# A nanobody against a DUF3221 domain-containing protein

The target is a DUF3221 domain-containing protein from Pontibacillus yanchengensis. All interfaces here are modelled, and all effects on binding are predicted rather than measured.

Target sequence: MKKLIPFILVAFVLGSCGQSSNQQEGIVALKKDDVNNLTEILLIPNTSEDEISNKNAEELEDMAKEEDGAYYHFPREEYKSLKIGNKIIVNWDGSQSSSDPPLRTAEKIKVVSN

Starting nanobody: QVQLVESGGGLVQAGGSLRLSCAASGIISSIVENGWYRQAPGKERELVAGIRVLSGRTYYADSVKGRFTISRDNAKNTVYLQMNSLKPEDTAVYYCAAVALLGRLVTYWGQGTQVTVSS

Predicted starting complex, target first:
């Protein structure tokens, strides 16, 4: 129900609702380019390049499931220099598949560090 | 503007097999993921199996791993679910789904096909 008290806190709200975050930071763990002009990456939050370096795709998907990671599609020509191990921030459009890890469409990618 | 038609459901004894088919039509070049979901009476619809079109990677619910196989025939625009070693708890309406990239991701659903596994 409610917290009518203003904290005052801004809460504001808390409660209510419902806004999902459309931004995610993580390490690029898998990357595949398609001949149909898309790139797909797997992004895993809360990890490092060293932790992913000796893992196969199934293990990396399991890590992504545990850390709430996702696959992202974007036009192949836009981020050609992106590579496995990069730390990035992805903004996405709020739509996603029901799979786990889910599939999302990236709107913007920023490399935070190499 | 993707239409999906499932077929292959029916009644089968425990331990038996069924193969479900899902034919896609419409703007099928936009499909980036296919899946099978199921819903038993009184339960929420749940993922059974999926395939990412770009990478070819498949994924399965834990309850069906090793028994069910999803596959895709690109020439026929058809997705299959081979269901082996069926159990009574596999009884459900099975739905085909396609995720299309049409500016954003949009999911299309078939009308469902009933699978009933008798003991």
């Amino acid at each position: 129900m409610k917290k009518l008290i203003p904290f005052i806190l801004v809460a504001f709200v808390l409660g209510s609702c419902g806004q999902s975050s459309n931004q995610q930071e993580g390490i690029v763990a898998l990357k595949k380019d398609d001949v149909n002009n898309l790139t797909e990456i797997l992004l895993i939050p809360n990890t490092s390049e060293d932790e992913i370096s000796n893992k196969n795709a199934e293990e990396l998907e399991d890590m992504a499931k545990e850390e709430d990671g996702a696959y992202y599609h974007f036009p192949r020509e836009e981020y050609k220099s992106l590579k496995i191990g990069n730390k990035i921030i992805v903004n996405w459009d709020g739509s996603q598949s029901s799979s786990d890890p889910p599939l999302r469409t990236a709107e913007k990618i920023k490399v935070v560090s190499n | 503007q993707v239409q999906l038609v499932e077929s292959g459901g029916g009644l089968v004894q425990a331990g038996g097999s069924l193969r479900l088919s899902c034919a896609a039509s419409g703007i099928i070049s936009s499909i980036v993921e296919n899946g099978w979901y199921r819903q038993a009476p009184g339960k929420e619809r749940e993922l059974v199996a999926g395939i990412r079109v770009l990478s070819g990677r498949t994924y399965y619910a834990d309850s069906v791993k090793g028994r069910f196989t999803i596959s895709r025939d690109n020439a026929k625009n058809t997705v299959y679910l081979q269901m082996n070693s069926l159990k009574p708890e596999d009884t459900a309406v099975y739905y085909c789904a396609a995720v299309a990239l049409l500016g954003r991701l949009v999911t299309y659903w078939g009308q469902g096909t009933q699978v009933t596994v008798s003991s």

Numbering runs sequentially along each chain. The nanobody's CDR1 rests Val32 against target His73 and Leu103, while its Glu33 hydrogen-bonds to target Ser97 and Ser99. CDR2 spans the target's strands and reaches a helix, where binder Arg57 forms a salt bridge with Glu61. In CDR3, Leu105 lies against target Ser95, Gln96, Leu103 and Arg104.

Substitutions are always in the binder. Each mutant is compared with the baseline, the best design so far.

## 1. Ser55 to Asp, Tyr59 to Arg

In CDR2, Ser55 grazes target Lys32 and Glu40, and Tyr59 rests on target Ser99. The pair is computed to be unfavorable. No reliable pose emerges, though repulsion between Asp55 and target Glu40 is one possible cause.

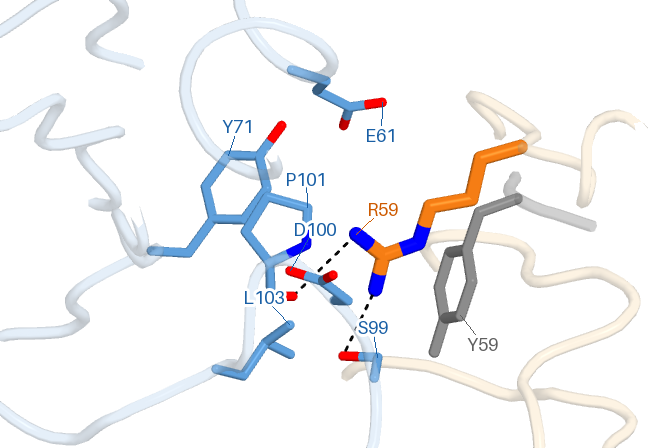
Tyr59 to Arg with target Tyr71, Ser99 and Asp100; close-ups show old side chains in gray, new ones in orange and target residues in blue. The close-ups each come from a single predicted structure, whose polar contacts are dashed; the text goes by what most predictions agree on, which may be fewer bonds.

## 2. Arg52 to Thr, Leu54 to Arg

Also in CDR2, Arg52 touches target Tyr71 and hydrogen-bonds to Ser99 and the Pro101 backbone. Leu54 meets target Asp34, Glu40 and His73. This mutant is computed to be unfavorable, and its placement is uncertain. Threonine probably cannot span the distance that arginine covers.

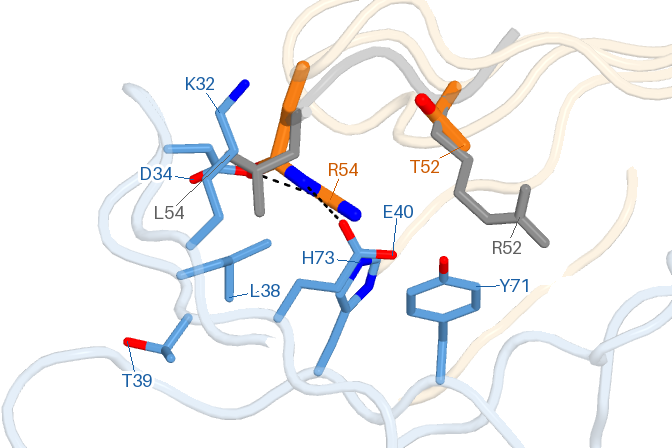
Arg52 to Thr and Leu54 to Arg with target Asp34, Glu40, Tyr71 and His73.

## 3. Glu33 to Asn, Tyr59 to Asn

Both original residues engage target Ser99, and Glu33 also bonds to Ser97. Replacing them is computed to be unfavorable. No dependable pose results; the shorter, neutral Asn33 may be unable to hold both serine hydroxyls.

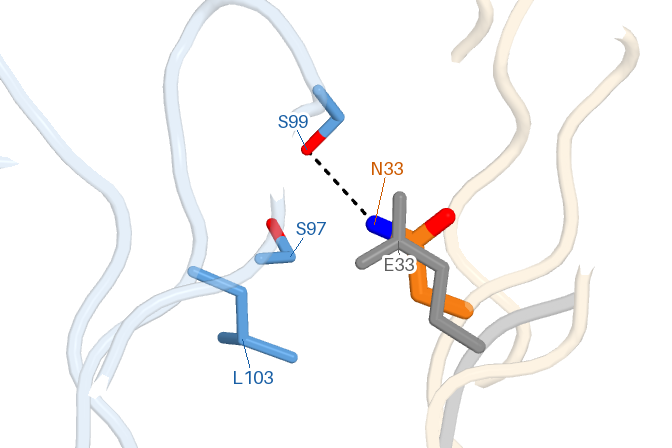
Glu33 to Asn with target Ser97, Ser99 and Leu103.

## 4. Leu54 to Val, Tyr59 to Asn

Leu54 sits against target Asp34, Glu40 and His73, and Tyr59 against Ser99. The combination is computed to be favorable and becomes the baseline.

Val54 keeps leucine's partners and adds target Leu38, while Asn59 only brushes Ser99 and Asp100. Binder Ser55 now touches target Lys32 and hydrogen-bonds to Glu40, and framework Leu47 reaches target Ser99. Smaller side chains may let CDR2 settle closer, although the two contributions cannot be separated.

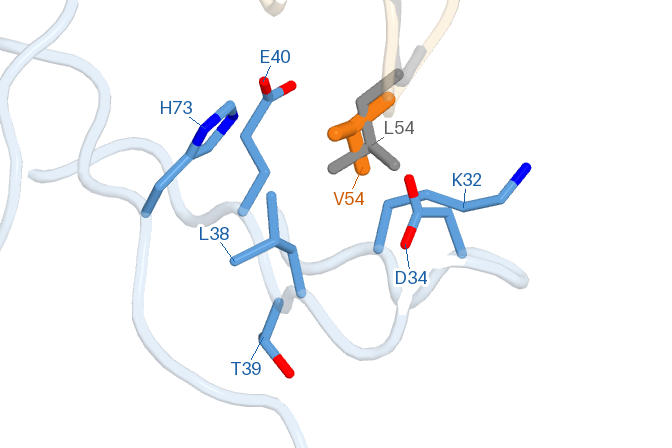
Leu54 to Val with target Asp34, Leu38, Glu40 and His73.

## 5. Arg52 to Leu, Arg104 to Gly

Arg52 touches target Glu40 and Tyr71 and bonds to Ser99 and the Pro101 backbone. In CDR3, Arg104 touches target Asp93 and Ser95 and bonds to the Asp93 backbone. These substitutions are computed to be favorable, and both are carried forward.

Leu52 lies against target Glu40, Tyr71 and Leu103, while Gly104 makes only glancing contact. Binder Arg57 loses some packing against Glu61 but keeps the salt bridge. Nonpolar contact at 52 plausibly outweighs the lost hydrogen bonds, though removing Arg104 may also help.

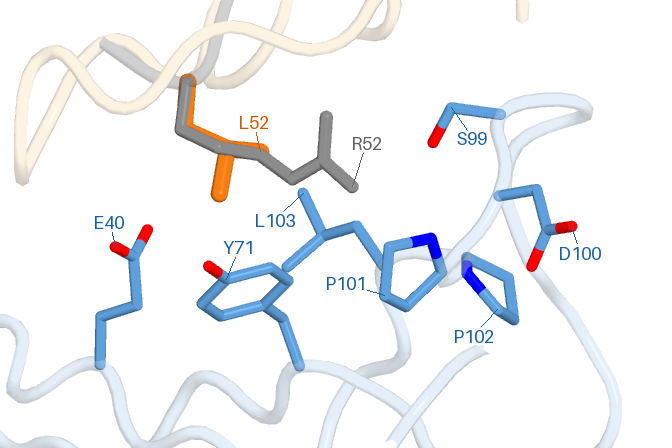
Arg52 to Leu with target Glu40, Tyr71, Ser99 and Leu103.

## 6. Leu52 to Arg, Val54 to Leu

Leu52 meets target Glu40, Tyr71 and Leu103, and Val54 nestles among Lys32, Asp34, Leu38, Glu40 and His73. Restoring the starting residues is computed to be strongly unfavorable.

Arg52 regains its hydrogen bonds, but Leu54 retains only target Asp34. Binder Leu47, Ser55 and Leu101 also lose contacts, suggesting that the longer side chains spoil the close fit.

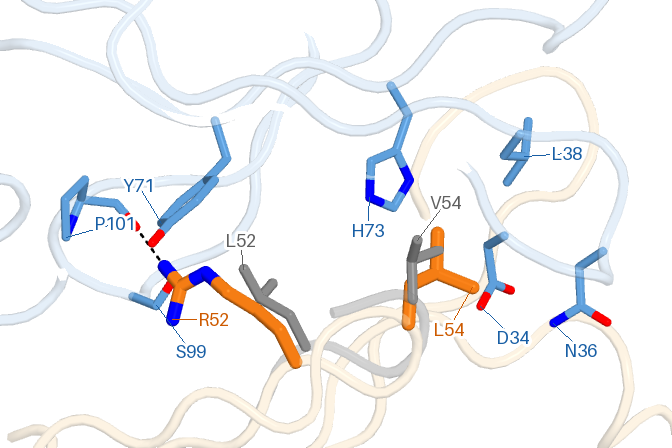
Leu52 to Arg and Val54 to Leu with target Asp34, Tyr71, Ser99 and Pro101.

## 7. Leu52 to Val, Arg57 to Leu

Leu52 adjoins target Tyr71 and Leu103, while Arg57 touches helical Ala57 and pairs with Glu61. The result is computed to be very unfavorable, with no trustworthy pose. Leucine cannot form the salt bridge, and valine may fall short of the nonpolar patch.

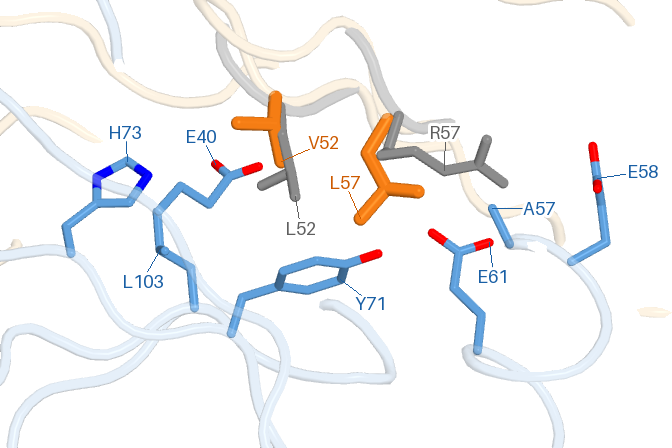
Leu52 to Val and Arg57 to Leu, overlaid on the baseline pose, with target Glu61, Tyr71 and Leu103.

## 8. Val54 to Leu, Asn59 to Leu

Val54 sits between target Leu38 and His73; Asn59 skims Ser99 and Asp100. Two leucines are computed to be markedly unfavorable, and the binding position is unresolved. Crowding at 54 would agree with mutant 6, but Leu59 may also suit the polar loop poorly.

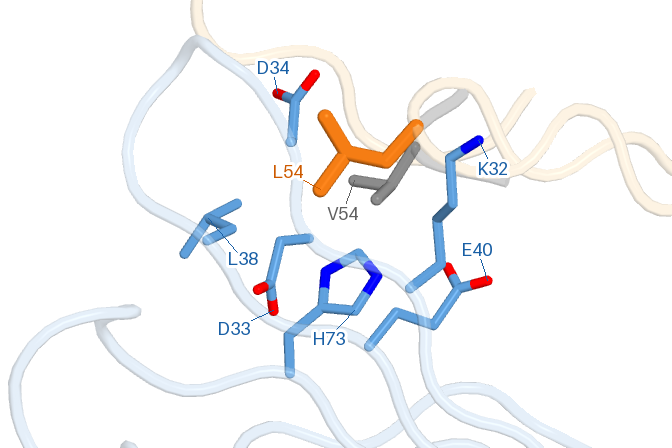
Val54 to Leu, overlaid on the baseline pose, with target Asp34, Leu38, Glu40 and His73.

## 9. Val99 to His, Gly103 to Lys

In CDR3, Val99 rests on target Ser97, and Gly103 lightly touches target Asp93. This change is computed to be highly unfavorable.

His99 still meets Ser97, but Lys103 finds no stable partner. Binder Glu33 and Arg57 gain packing, whereas Ser55 loses target Lys32 and Leu105 loses packing against target Ser95 and Arg104. Added bulk or the loss of a flexible glycine may distort CDR3.

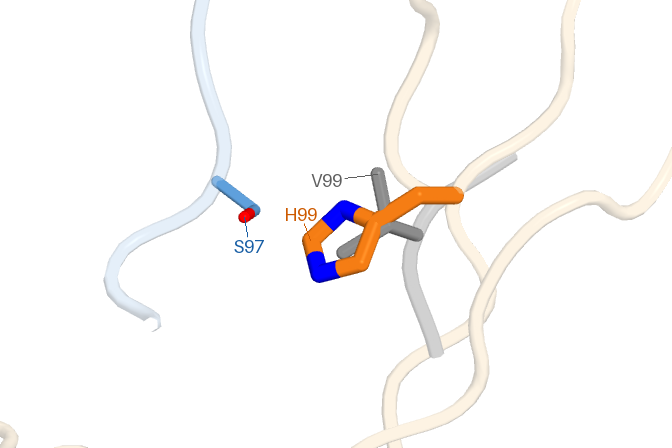
Val99 to His with target Ser97.

## 10. Glu33 to Leu, Val54 to Ile

Glu33 bonds to target Ser97 and Ser99, and Val54 occupies the site around Leu38 and His73. The mutant is computed to be strongly unfavorable.

Ile54 keeps valine's partners, but Leu33 merely grazes target Ser97, Ser99 and Leu103. The lost hydrogen bonds are the likelier cause, since leucine cannot accept any through its side chain.

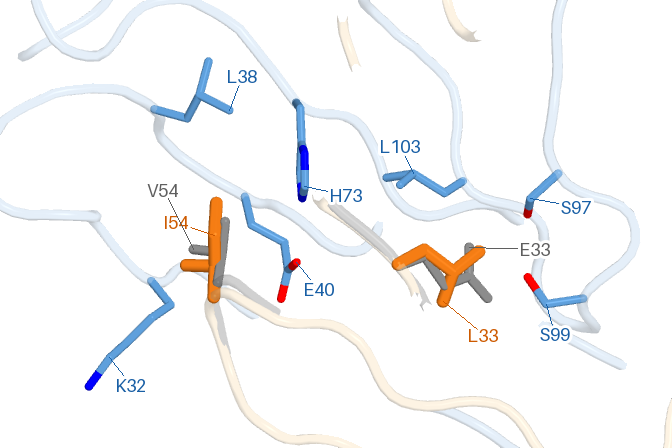
Glu33 to Leu and Val54 to Ile with target Leu38, His73, Ser97 and Ser99.

## 11. Leu52 to Ile, Val54 to Arg

Leu52 and Val54 flank target Glu40, reaching Tyr71 and His73 respectively. Their replacement is computed to be very unfavorable and leaves no convincing pose. Despite the nearby acidic residues, arginine may be too long for position 54, and isoleucine's different branching could also matter.

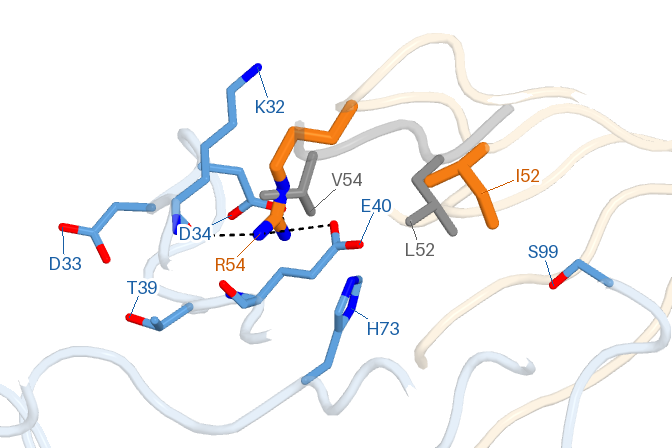
Leu52 to Ile and Val54 to Arg with target Asp34, Glu40 and His73.

## 12. Val54 to Ile, Arg57 to Lys

Val54 contacts the target's strands around Glu40, and Arg57 pairs with its helical Glu61. These conservative substitutions are computed to be sharply unfavorable. With the pose uncertain, the cause is unclear; lysine keeps the charge but may lack the reach or geometry of arginine.

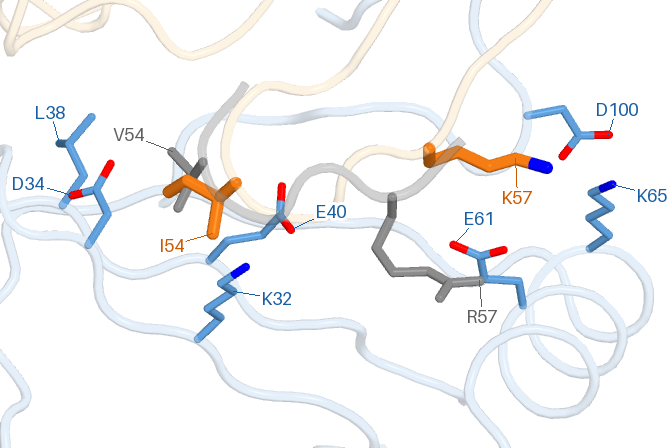
Val54 to Ile and Arg57 to Lys with target Leu38, Glu40 and Glu61.

## 13. Val54 to Arg, Arg57 to Thr

Val54 touches target Asp34 and its neighbors, while Arg57 meets Ala57 and Glu61. Moving the arginine is computed to be highly unfavorable, and no settled pose is found. A charge at 54 apparently cannot replace one facing the helix.

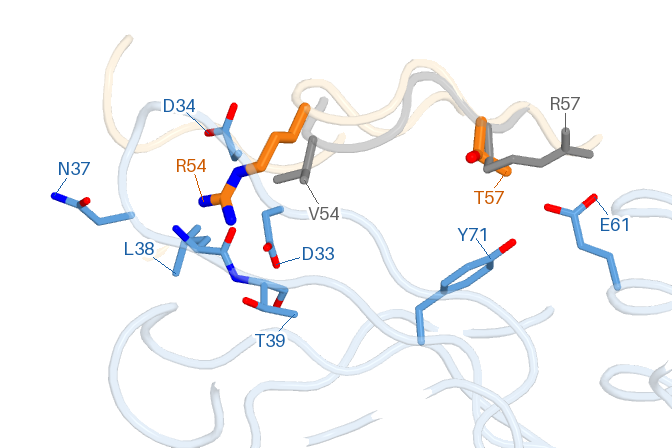
Val54 to Arg and Arg57 to Thr, overlaid on the baseline pose, with target Asp34, Leu38 and Glu61.

## 14. Ser55 to His, Asn59 to Ser

Ser55 touches target Lys32 and bonds to Glu40; Asn59 brushes Ser99 and Asp100. The pair is computed to be markedly unfavorable.

His55 keeps the hydrogen bond and adds target Leu30 and Tyr71, while Ser59 has no lasting contact. New hydrogen bonds appear elsewhere, but binder Leu47 loses target Ser99 and Leu52 loses Glu40. The larger ring may shift the binder, so additional contacts need not mean a better fit.

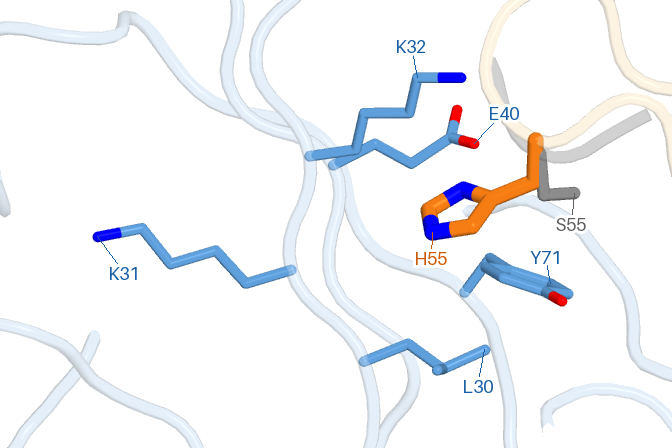
Ser55 to His, with the old binder overlaid on the new pose, beside target Leu30, Lys32, Glu40 and Tyr71.

## 15. Val54 to Trp, Arg57 to Leu

Val54 lies against target Leu38 and His73, and Arg57 bridges to Glu61. This mutant is computed to be strongly unfavorable and cannot be placed reliably. Tryptophan probably overfills the site, while leucine forfeits the salt bridge.

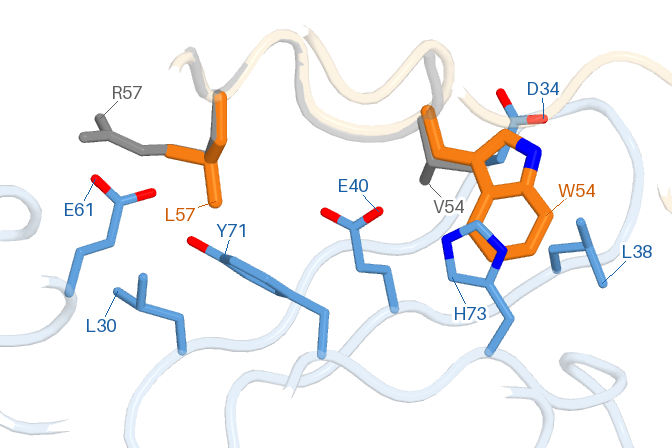
Val54 to Trp and Arg57 to Leu, overlaid on the baseline pose, with target Leu38, Glu61 and His73.

## 16. Asn59 to Gln, Gly104 to Ser

Asn59 skims target Ser99 and Asp100, and Gly104 skims Asp93 and Ser95. The substitutions are computed to be favorable, and both are kept.

Gln59 hydrogen-bonds to the backbone of target Asp100 and Pro101, while Ser104 remains peripheral. Glutamine's extra methylene probably brings the amide within reach, though its effect is not isolated.

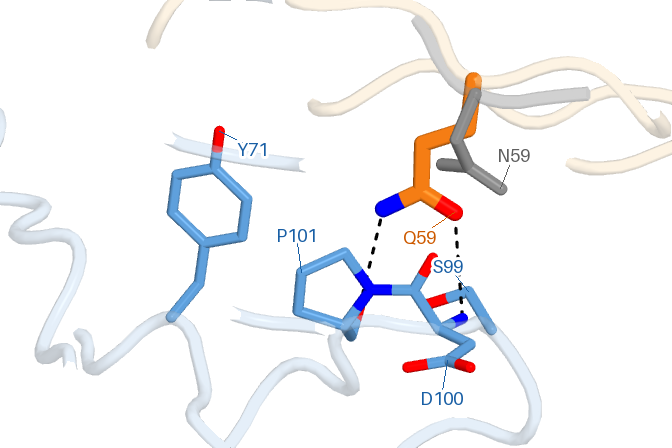
Asn59 to Gln with target Ser99, Asp100 and Pro101.

## What the target wants from a binder

Mutant 16 is the best design, differing from the start by Leu52, Val54, Gln59 and Ser104. Its predicted binding is far better, with moderate confidence in the modelled interface.

Final nanobody: QVQLVESGGGLVQAGGSLRLSCAASGIISSIVENGWYRQAPGKERELVAGILVVSGRTQYADSVKGRFTISRDNAKNTVYLQMNSLKPEDTAVYYCAAVALLGSLVTYWGQGTQVTVSS

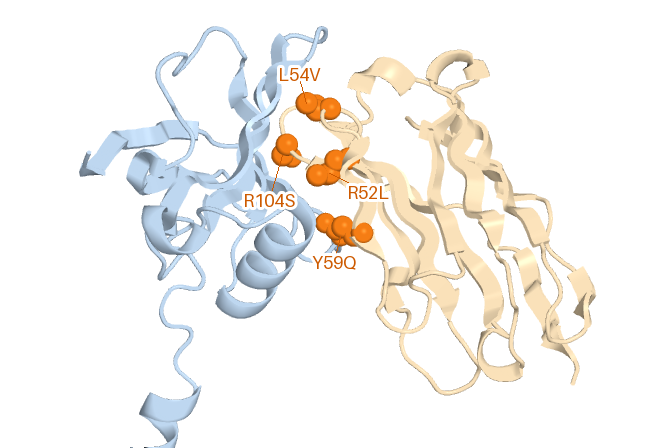
The whole final complex, with the target pale blue, the binder pale orange and the changed side chains as orange spheres.

Because substitutions come in pairs, individual preferences are inferences. The predictions favor a compact CDR2 against the target's strands: leucine at 52 beside Tyr71 and Leu103, valine at 54 beside Leu38 and His73, and serine at 55 bonding to Glu40.

Around this core, they favor well-placed polar groups: binder Glu33 for target Ser97 and Ser99, Arg57 for Glu61, and Gln59 for the loop backbone. Binder Val32 and Leu105 supply nonpolar contact, and position 104 tolerates a small residue.

The predictions argue against enlarging positions 54 and 55, replacing Glu33 or Arg57, shortening or rebranching Leu52, and adding bulk at 99 and 103 together.